The target was a RING-type E3 ubiquitin transferase from Chloroflexota.

Target sequence: MESSIPTSEATPKQPKQNYTPPLTKSITPTATPEVEALFLYSRGLNLFRAEKFIESVNAFSTLIKRMPNLAIAYKSRAAAYYHMEKFELAKKDIEQALLLDVDLGGAYLYLGLIHKKEGDIELAQKNLQMAVNLIHPIRETEELRIAESALGNLNK

Starting nanobody (VHH), numbered sequentially rather than by an antibody scheme: EVQLQESGGGLVQAGGSLRLSCAASGRTGLILRMGWFRQAPGKEREFVAEIDVPERYTYYADSVKGRFTISRDNAKNTVYLQMNSLKPEDTAVYYCAAMSLTSGKYDYWGQGTQVTVSS

Backbone model:
Amino acid sequence: MESSIPTSEATPKQPKQNYTPPLTKSITPTATPEVEALFLYSRGLNLFRAEKFIESVNAFSTLIKRMPNLAIAYKSRAAAYYHMEKFELAKKDIEQALLLDVDLGGAYLYLGLIHKKEGDIELAQKNLQMAVNLIHPIRETEELRIAESALGNLNK
Amino acid sequence: EVQLQESGGGLVQAGGSLRLSCAASGRTGLILRMGWFRQAPGKEREFVAEIDVPERYTYYADSVKGRFTISRDNAKNTVYLQMNSLKPEDTAVYYCAAMSLTSGKYDYWGQGTQVTVSS
């Protein structure tokens, strides 16, 4: 295992003098797999928006482990990898997202952005145009704005 | 299947307020976001506001920011749009919509509720 994340936080102090446990275990239902998936995706997006891309990748990776056929999770992890300039990892996730949903406009968006960064302007234009064609202007406004801006600024 | 039912529309004078409600029912377990859209006669449907269901972050169109507030009652699976300082240009049919995690798109829509703002 290649991860060596140092932990420097102090051990949490949790006094239990005032805690009264629930009398029955049926008082509060446990989270369903669906609730866990929604939380993981939302958390990954919020971390992404906070530009905490490593943590965003971790949240999406946990989601993918639990729901390996969820195309938008791969696309969203690719977006985080793109901002980390990990373009080969991003392209791998984009490939998987498109295998799962060939019409996922956000995947073409990030593929186009990667090609733009790599200086392949023809492939960037092709993929950004595909993103603009597929991204619904009412349902997916932010990604459409990014795609249109990148397409309009191509060669600058 | 997700069903959405809007309520709370009506006629109001400019400067007034309305509160729209949208109740979600059916298979609501994978709803990621809920939002409000509107369509004025002869115009395209446009985004108004949305709320992220798990963490409750909110987003607004520039034309309504500061005047409209979206919120959600988790216990009732209901989303609200508080519309203050209403203007005649806010006149439209308002639609509730829900975004599924599986598609990442607003695939579920209500039938709409009319809001009319008179000058």

All structures and outcomes described here were computed, and none was tested by experiment.

## Mutant 1: Tyr59 to lysine

Lysine in place of Tyr59, in the binder's CDR2, ranked lower than the starting design. Neither version could be placed reliably on the target, so no contacts explained the difference. The starting design remained the baseline, the best design so far and the parent of the next mutant.

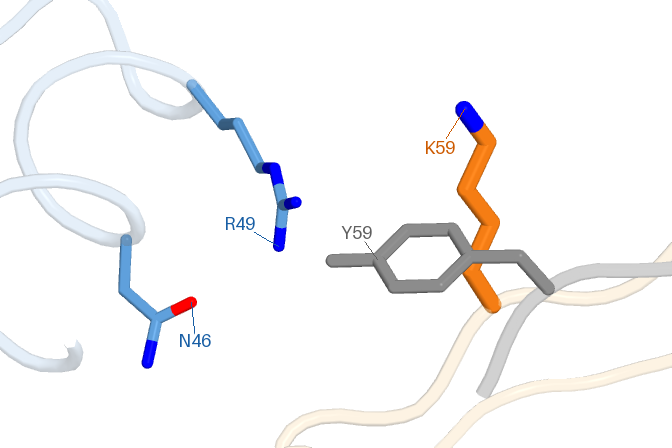
Lysine (orange) in place of binder Tyr59 (gray), with target Asn46 and Arg49 (blue). Each close-up shows one of several predicted models, with close polar atoms joined by dashes; the text counts only contacts that most of the models share.

## Mutant 2: Asp52 to glutamate

Glutamate in place of Asp52 in CDR2 gave a predicted gain and became the baseline. The binder now had a defined position, in which Glu52 formed a salt bridge with target Arg49. Both acids carry the same charge, so the extra methylene group probably brought the carboxylate within reach of the arginine.

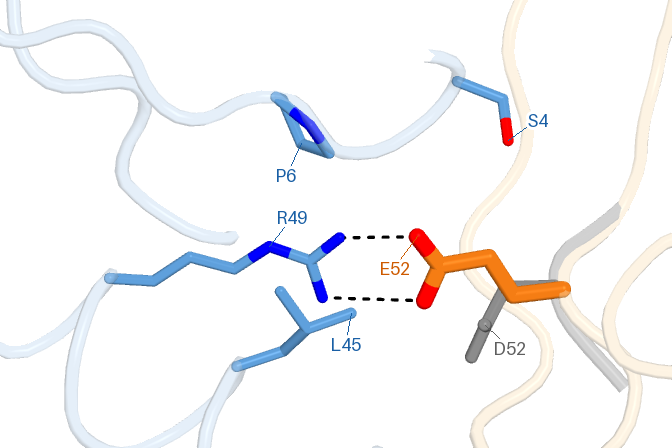
Glutamate in place of Asp52, the old binder overlaid on the new pose, with target Leu45 and Arg49.

## Mutant 3: Leu101 to glutamine

With glutamine in place of Leu101 in CDR3, the binder ranked far lower, and the mutation was dropped. The leucine had nestled among target Ala37, Leu38, Tyr41, Leu70 and Ile72, whereas the mutant had no dependable docking arrangement. This largely nonpolar patch presumably offered a buried amide little to replace its hydrogen bonds with water.

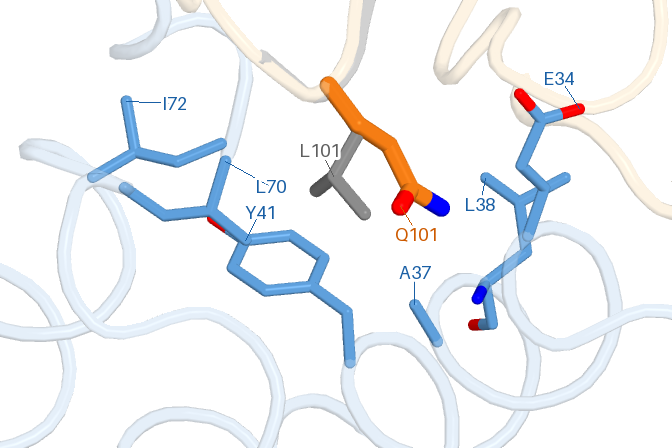
Glutamine in place of Leu101, overlaid on the earlier pose, with target Ala37, Leu38, Tyr41, Leu70 and Ile72.

## Mutant 4: Leu30 to tryptophan

Tryptophan in place of Leu30 in CDR1 ranked higher and was carried forward. The leucine had rested against target Glu34, and the indole reached target Met67 as well. The binder shifted, and its Thr102 left target Leu70. Methionine is a good partner for aromatic rings, and the added packing may have outweighed that loss.

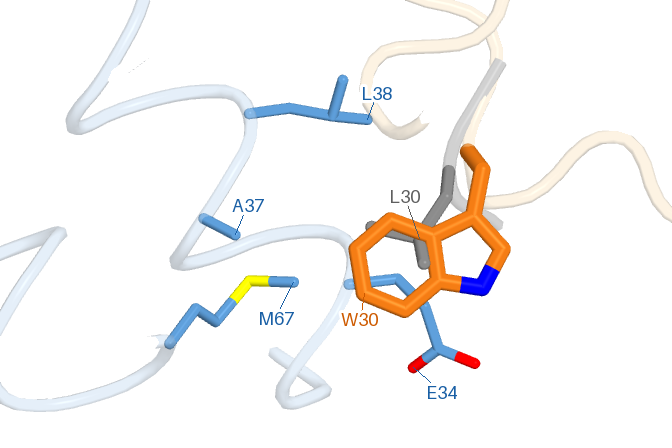
Tryptophan in place of Leu30, with target Glu34, Ala37, Leu38 and Met67.

## Mutant 5: Glu52 to glutamine, Ser103 to methionine

Glutamine in place of Glu52 in CDR2, together with methionine in place of Ser103 in CDR3, produced a large predicted loss. Neither was kept. In the baseline, Glu52 had paired with target Arg49 and Ser103 had made no lasting contact; the mutant's placement was uncertain. Removal of the charge needed for the salt bridge was the likelier cause, but the methionine's share could not be separated out.

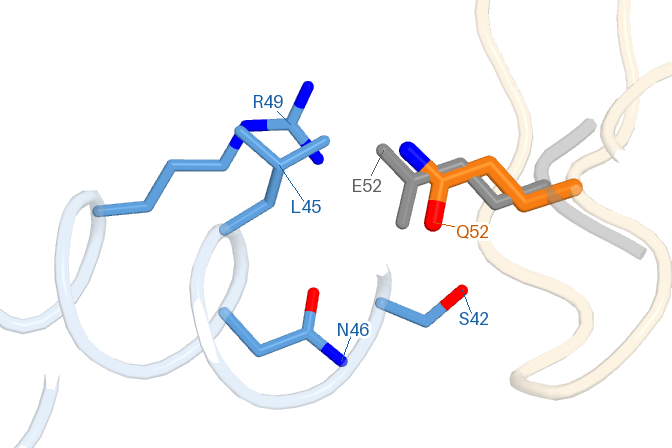
Glutamine in place of Glu52, with target Ser42, Leu45, Asn46 and Arg49.

## Mutant 6: Glu55 to aspartate

Aspartate in place of Glu55 in CDR2 ranked higher, giving a new baseline. The glutamate had hydrogen-bonded to target Asn46; aspartate kept that bond and added another to target Ser42. These residues lay about a helical turn apart, and the shorter acid apparently fitted between them. The preferred length of an acid thus differed between binder positions 52 and 55.

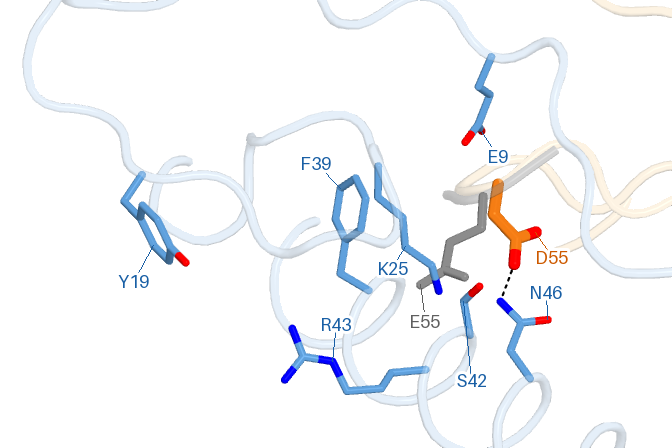
Aspartate in place of Glu55, with target Phe39, Ser42, Arg43 and Asn46.

## Mutant 7: Gly104 to serine

Serine in place of Gly104 in CDR3 brought a predicted loss, so glycine stayed. The glycine had grazed target Ile72, while serine brushed target Asp101 and Leu104. As the binder moved, its Leu101 lost target Ile72, and its Lys105 lost a salt bridge to target Asp101. Glycine's small size or backbone freedom may have allowed these neighbors to settle into place.

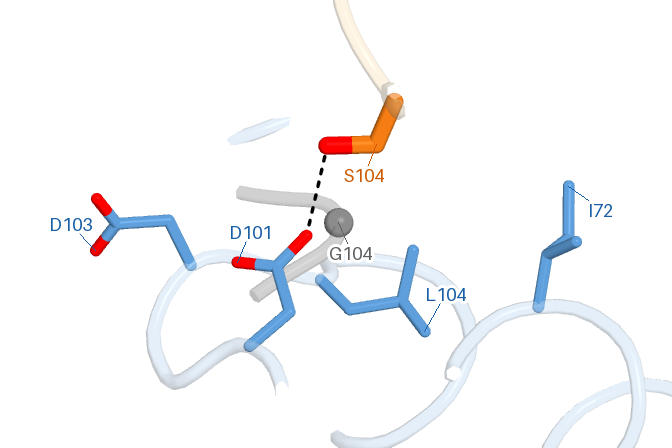
Serine in place of binder Gly104, with target Ile72, Asp101, Asp103 and Leu104.

## Mutant 8: Pro54 to isoleucine

Isoleucine in place of Pro54 in CDR2 left the ranking essentially unchanged and was not adopted. Like proline, it lay against target Leu38 and Ser42, but it missed Phe39. In the shifted complex, binder Asp55 lost its bond to target Ser42, while target Arg139 gained a salt bridge with binder Glu50 and came near the similarly charged binder Arg33. These effects may have roughly cancelled.

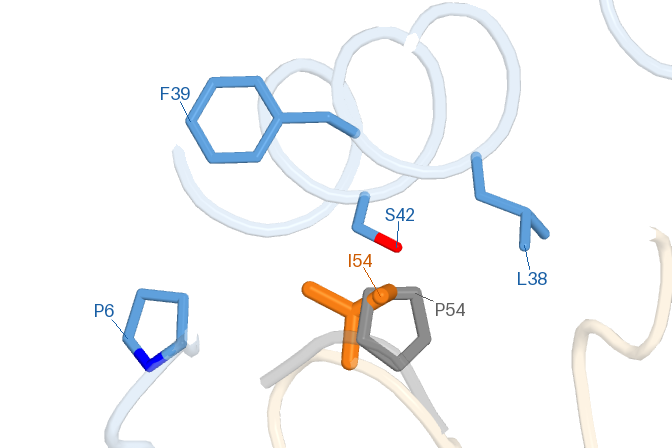
Isoleucine in place of Pro54, with target Pro6, Leu38, Phe39 and Ser42.

## Mutant 9: Leu101 to tyrosine

The mutant with tyrosine in place of binder Leu101 ranked far below the baseline and was discarded. Leucine had occupied the patch around target Leu38, Tyr41 and Leu70, but with tyrosine no reliable complex emerged. The rigid ring and its hydroxyl were probably too bulky for the site, and perhaps too polar.

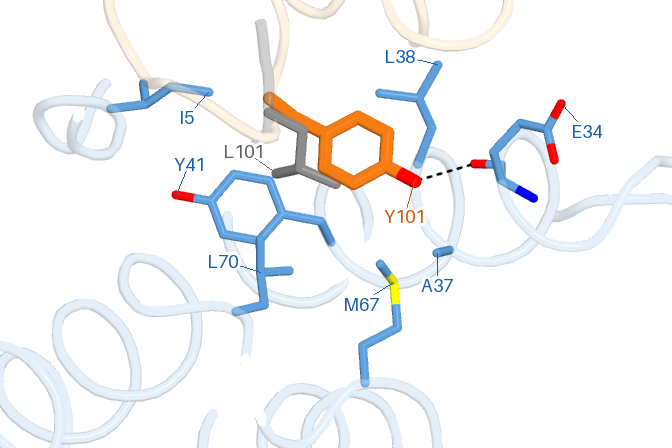
Tyrosine in place of Leu101, with target Ala37, Leu38, Tyr41, Met67 and Leu70.

## Mutant 10: Leu101 to isoleucine

Isoleucine in place of binder Leu101 ranked about level with the baseline, which retained leucine. The isomer still met target Ala37, Leu38, Tyr41 and Leu70, though not Ile72. Elsewhere, binder Trp30 picked up target Pro33, and binder Pro54 lost target Phe39. The patch seemed to tolerate different branching when size and aliphatic character were preserved.

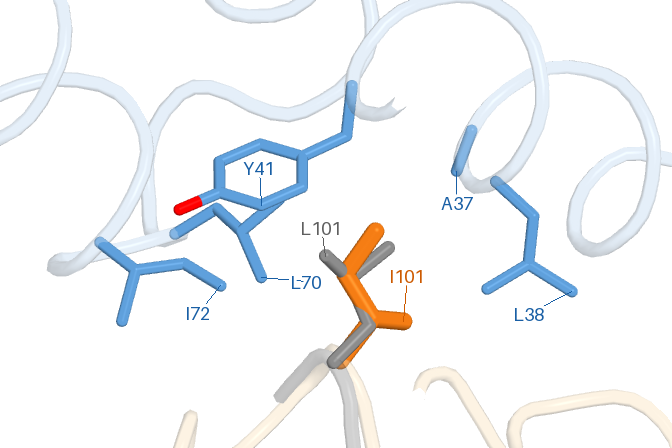
Isoleucine in place of Leu101, with target Ala37, Leu38, Tyr41, Leu70 and Ile72.

## Mutant 11: Tyr57 to tryptophan

Tryptophan in place of Tyr57 in CDR2 led to a predicted loss and was set aside. Tyrosine had leaned on target Ser4, Pro6 and Arg49; tryptophan kept only Arg49 of these and hydrogen-bonded to target Asn46. The binder repositioned, bringing its Phe47 onto target Ile138 and taking its Pro54 off target Phe39. The new contacts apparently did not repay the cost of accommodating a larger ring.

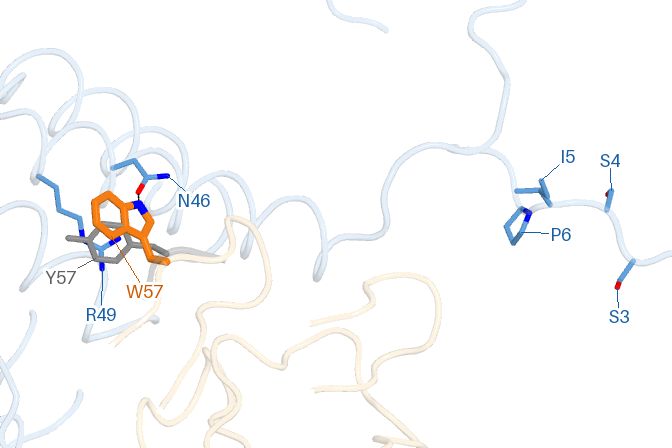
Tryptophan in place of Tyr57, with target Ser4, Pro6, Asn46 and Arg49.

## Mutant 12: Arg56 to glycine, Ser100 to lysine

Glycine in place of Arg56 in CDR2 and lysine in place of Ser100 in CDR3 together yielded a predicted gain, and both entered the baseline. The arginine had only skimmed target Pro6, Ser8 and Glu9, and neither Ser100 nor the new residues engaged the target consistently. The binder did shift, setting its Trp30 against target Ala37 and letting its Tyr59 hydrogen-bond to target Arg145. The benefit therefore seemed indirect and could not be assigned to either mutation alone.

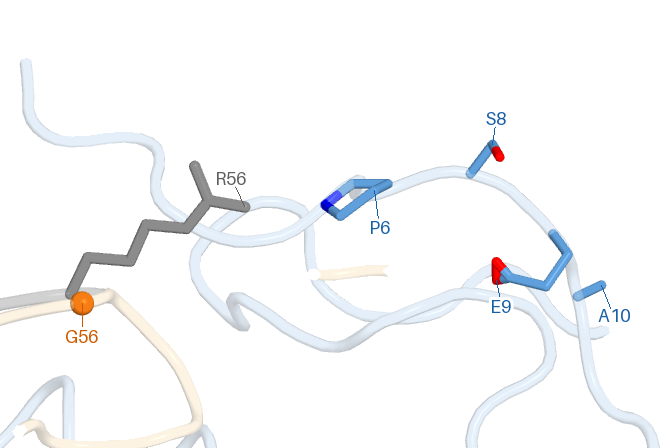
Glycine in place of Arg56, with target Pro6, Ser8, Glu9 and Ala10.

## Mutant 13: Leu32 to tyrosine

With tyrosine in place of Leu32 in CDR1, the design ranked lower, and the baseline stood. Tyrosine preserved leucine's contacts with target Leu38 and Tyr41 and extended to Leu45. The binder moved, and its Tyr59 gained a hydrogen bond to the backbone of target Glu140, but its Arg45 and Tyr106 parted from target Ile138 and Arg139, respectively. Extra local packing seemed to come at the expense of the fit elsewhere.

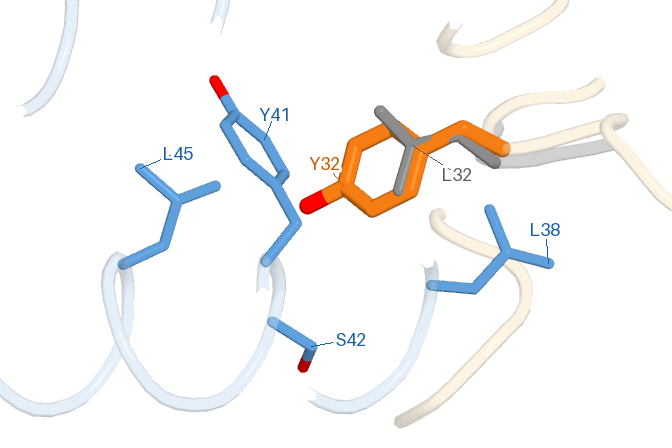
Tyrosine in place of Leu32, with target Leu38, Tyr41, Ser42 and Leu45.

## Mutant 14: Leu32 to valine

Valine in place of binder Leu32 was also a predicted loss and was not kept. It still touched target Leu38 and Tyr41, but the complex adjusted, breaking the bond from binder Tyr59 to target Arg145 and separating binder Leu101 from target Ile72. Since larger and smaller residues both disturbed other contacts, leucine may have set a suitable spacing from the target helix.

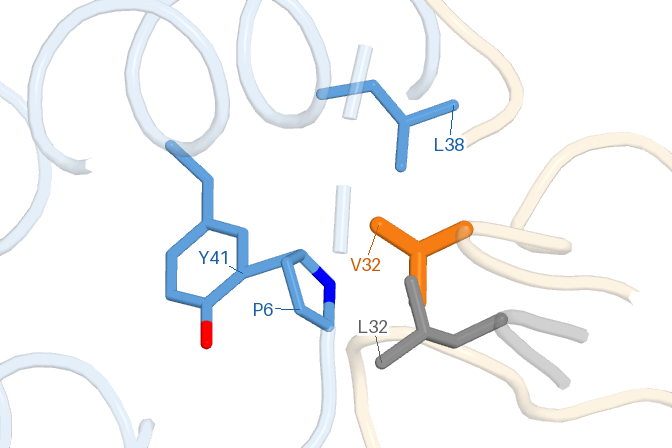
Valine in place of Leu32, with target Pro6, Leu38 and Tyr41.

## Mutant 15: Asp55 to tryptophan

Tryptophan in place of binder Asp55 ranked far lower, leaving aspartate in the baseline. Hydrogen bonds to target Ser42 and Asn46 gave way to packing against target Lys25, Phe39 and Ser42. In the rearranged complex, binder Tyr57 left target Arg49 for Pro21 and Pro22, and binder Glu50 hydrogen-bonded to target Tyr19. A bulky ring at this polar site probably displaced CDR2.

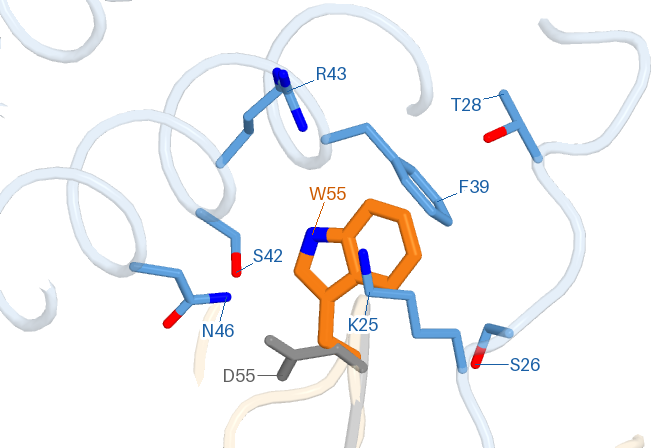
Tryptophan in place of Asp55, the old binder overlaid on the new pose, with target Lys25, Phe39, Ser42 and Asn46.

## Mutant 16: Leu101 to phenylalanine, Ser103 to asparagine

Phenylalanine in place of Leu101 and asparagine in place of Ser103, both in CDR3, caused a large predicted loss and were rejected. Phenylalanine retained leucine's partners except target Ile72, and asparagine lost serine's glancing contact with target Ile72 and Asp101. The binder shifted, and its Arg27 gained a salt bridge to target Glu34, but its Trp30, Arg45 and Lys105 lost target Ala37, Ile138 and Asp101, respectively. A poorly fitting ring would agree with the tyrosine result at this position, although neither mutation was tried alone.

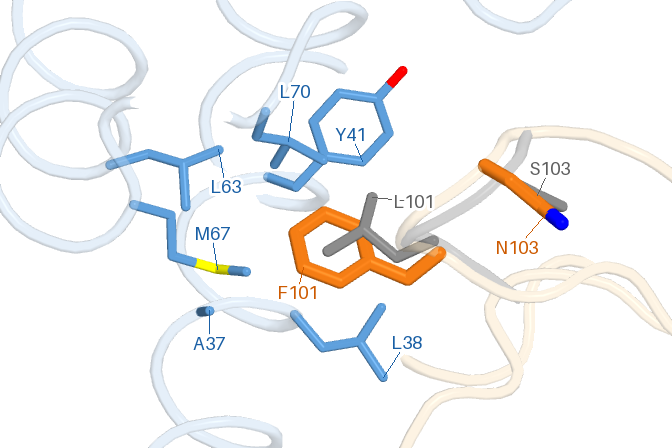
Phenylalanine and asparagine in place of Leu101 and Ser103, the old binder overlaid on the new pose, with target Ala37, Leu38, Tyr41 and Leu70.

## Mutant 17: Tyr57 to glutamate

Glutamate in place of binder Tyr57 sent the design far lower in the ranking, so tyrosine was retained. The ring had lain against target Arg49. Rather than pairing with that arginine, the glutamate ended up near target Glu9, and binder Tyr59 lost its bond to target Arg145 as the complex shifted. Lost aromatic packing and repulsion between the acids probably both contributed.

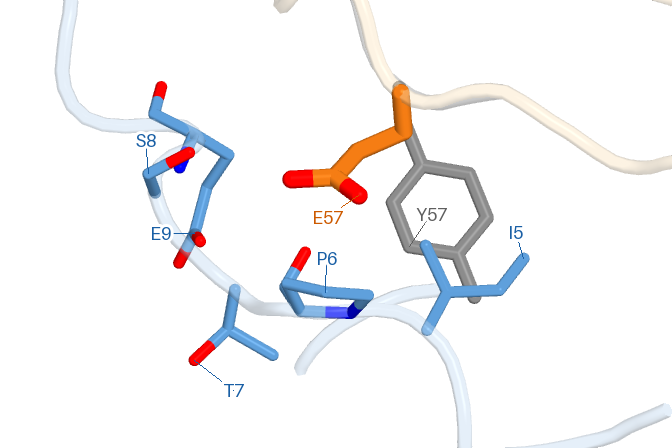
Glutamate in place of Tyr57, the old binder overlaid on the new pose, with target Pro6, Ser8 and Glu9.

## The resulting design

The best design was mutant 12, which ranked far higher than the start and had a confidently predicted interface. It differed from the starting nanobody in carrying Trp30, Glu52, Asp55, Gly56 and Lys100.

Final sequence: EVQLQESGGGLVQAGGSLRLSCAASGRTGWILRMGWFRQAPGKEREFVAEIEVPDGYTYYADSVKGRFTISRDNAKNTVYLQMNSLKPEDTAVYYCAAMKLTSGKYDYWGQGTQVTVSS

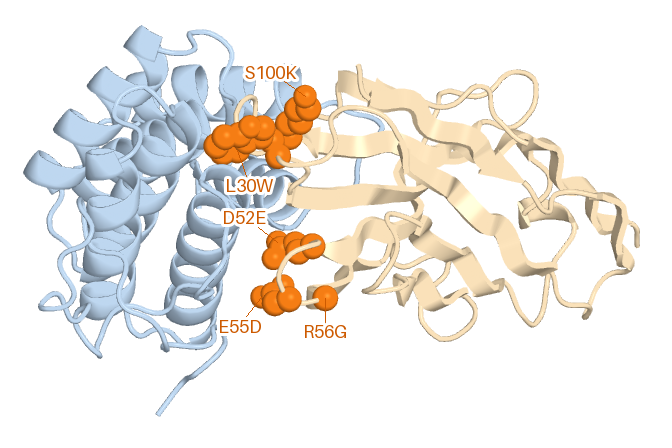
The whole final complex, with the target pale blue, the binder pale orange and side chains that differ from the start as orange spheres.

The predictions favored a binder that covered the nonpolar surface around target Leu38 and Tyr41 with side chains of closely matched size: leucine or isoleucine at binder position 101 and leucine at 32. Position 30 benefited from tryptophan, which reached target Met67, and position 54 accepted proline or isoleucine.

Farther along the same target helix, they favored specific partners from CDR2: aspartate at 55 for target Ser42 and Asn46, and glutamate at 52 and tyrosine at 57 for target Arg49. Glycine was preferred to serine at binder position 104. Binder Tyr59 and Asp62 engaged target Arg145, while binder Arg45, Lys105 and Tyr106 met target Ile138, Asp101 and Arg139, respectively, though none of these was mutated in a well-defined complex.

The predictions argued against polar or aromatic residues at binder position 101, a larger or smaller residue at 32, bulk at 55, tryptophan or an acid at 57 and, less certainly, lysine at 59 or loss of the charge at 52. A new contact was not enough in itself, since several mutants that added one while disturbing others ranked lower.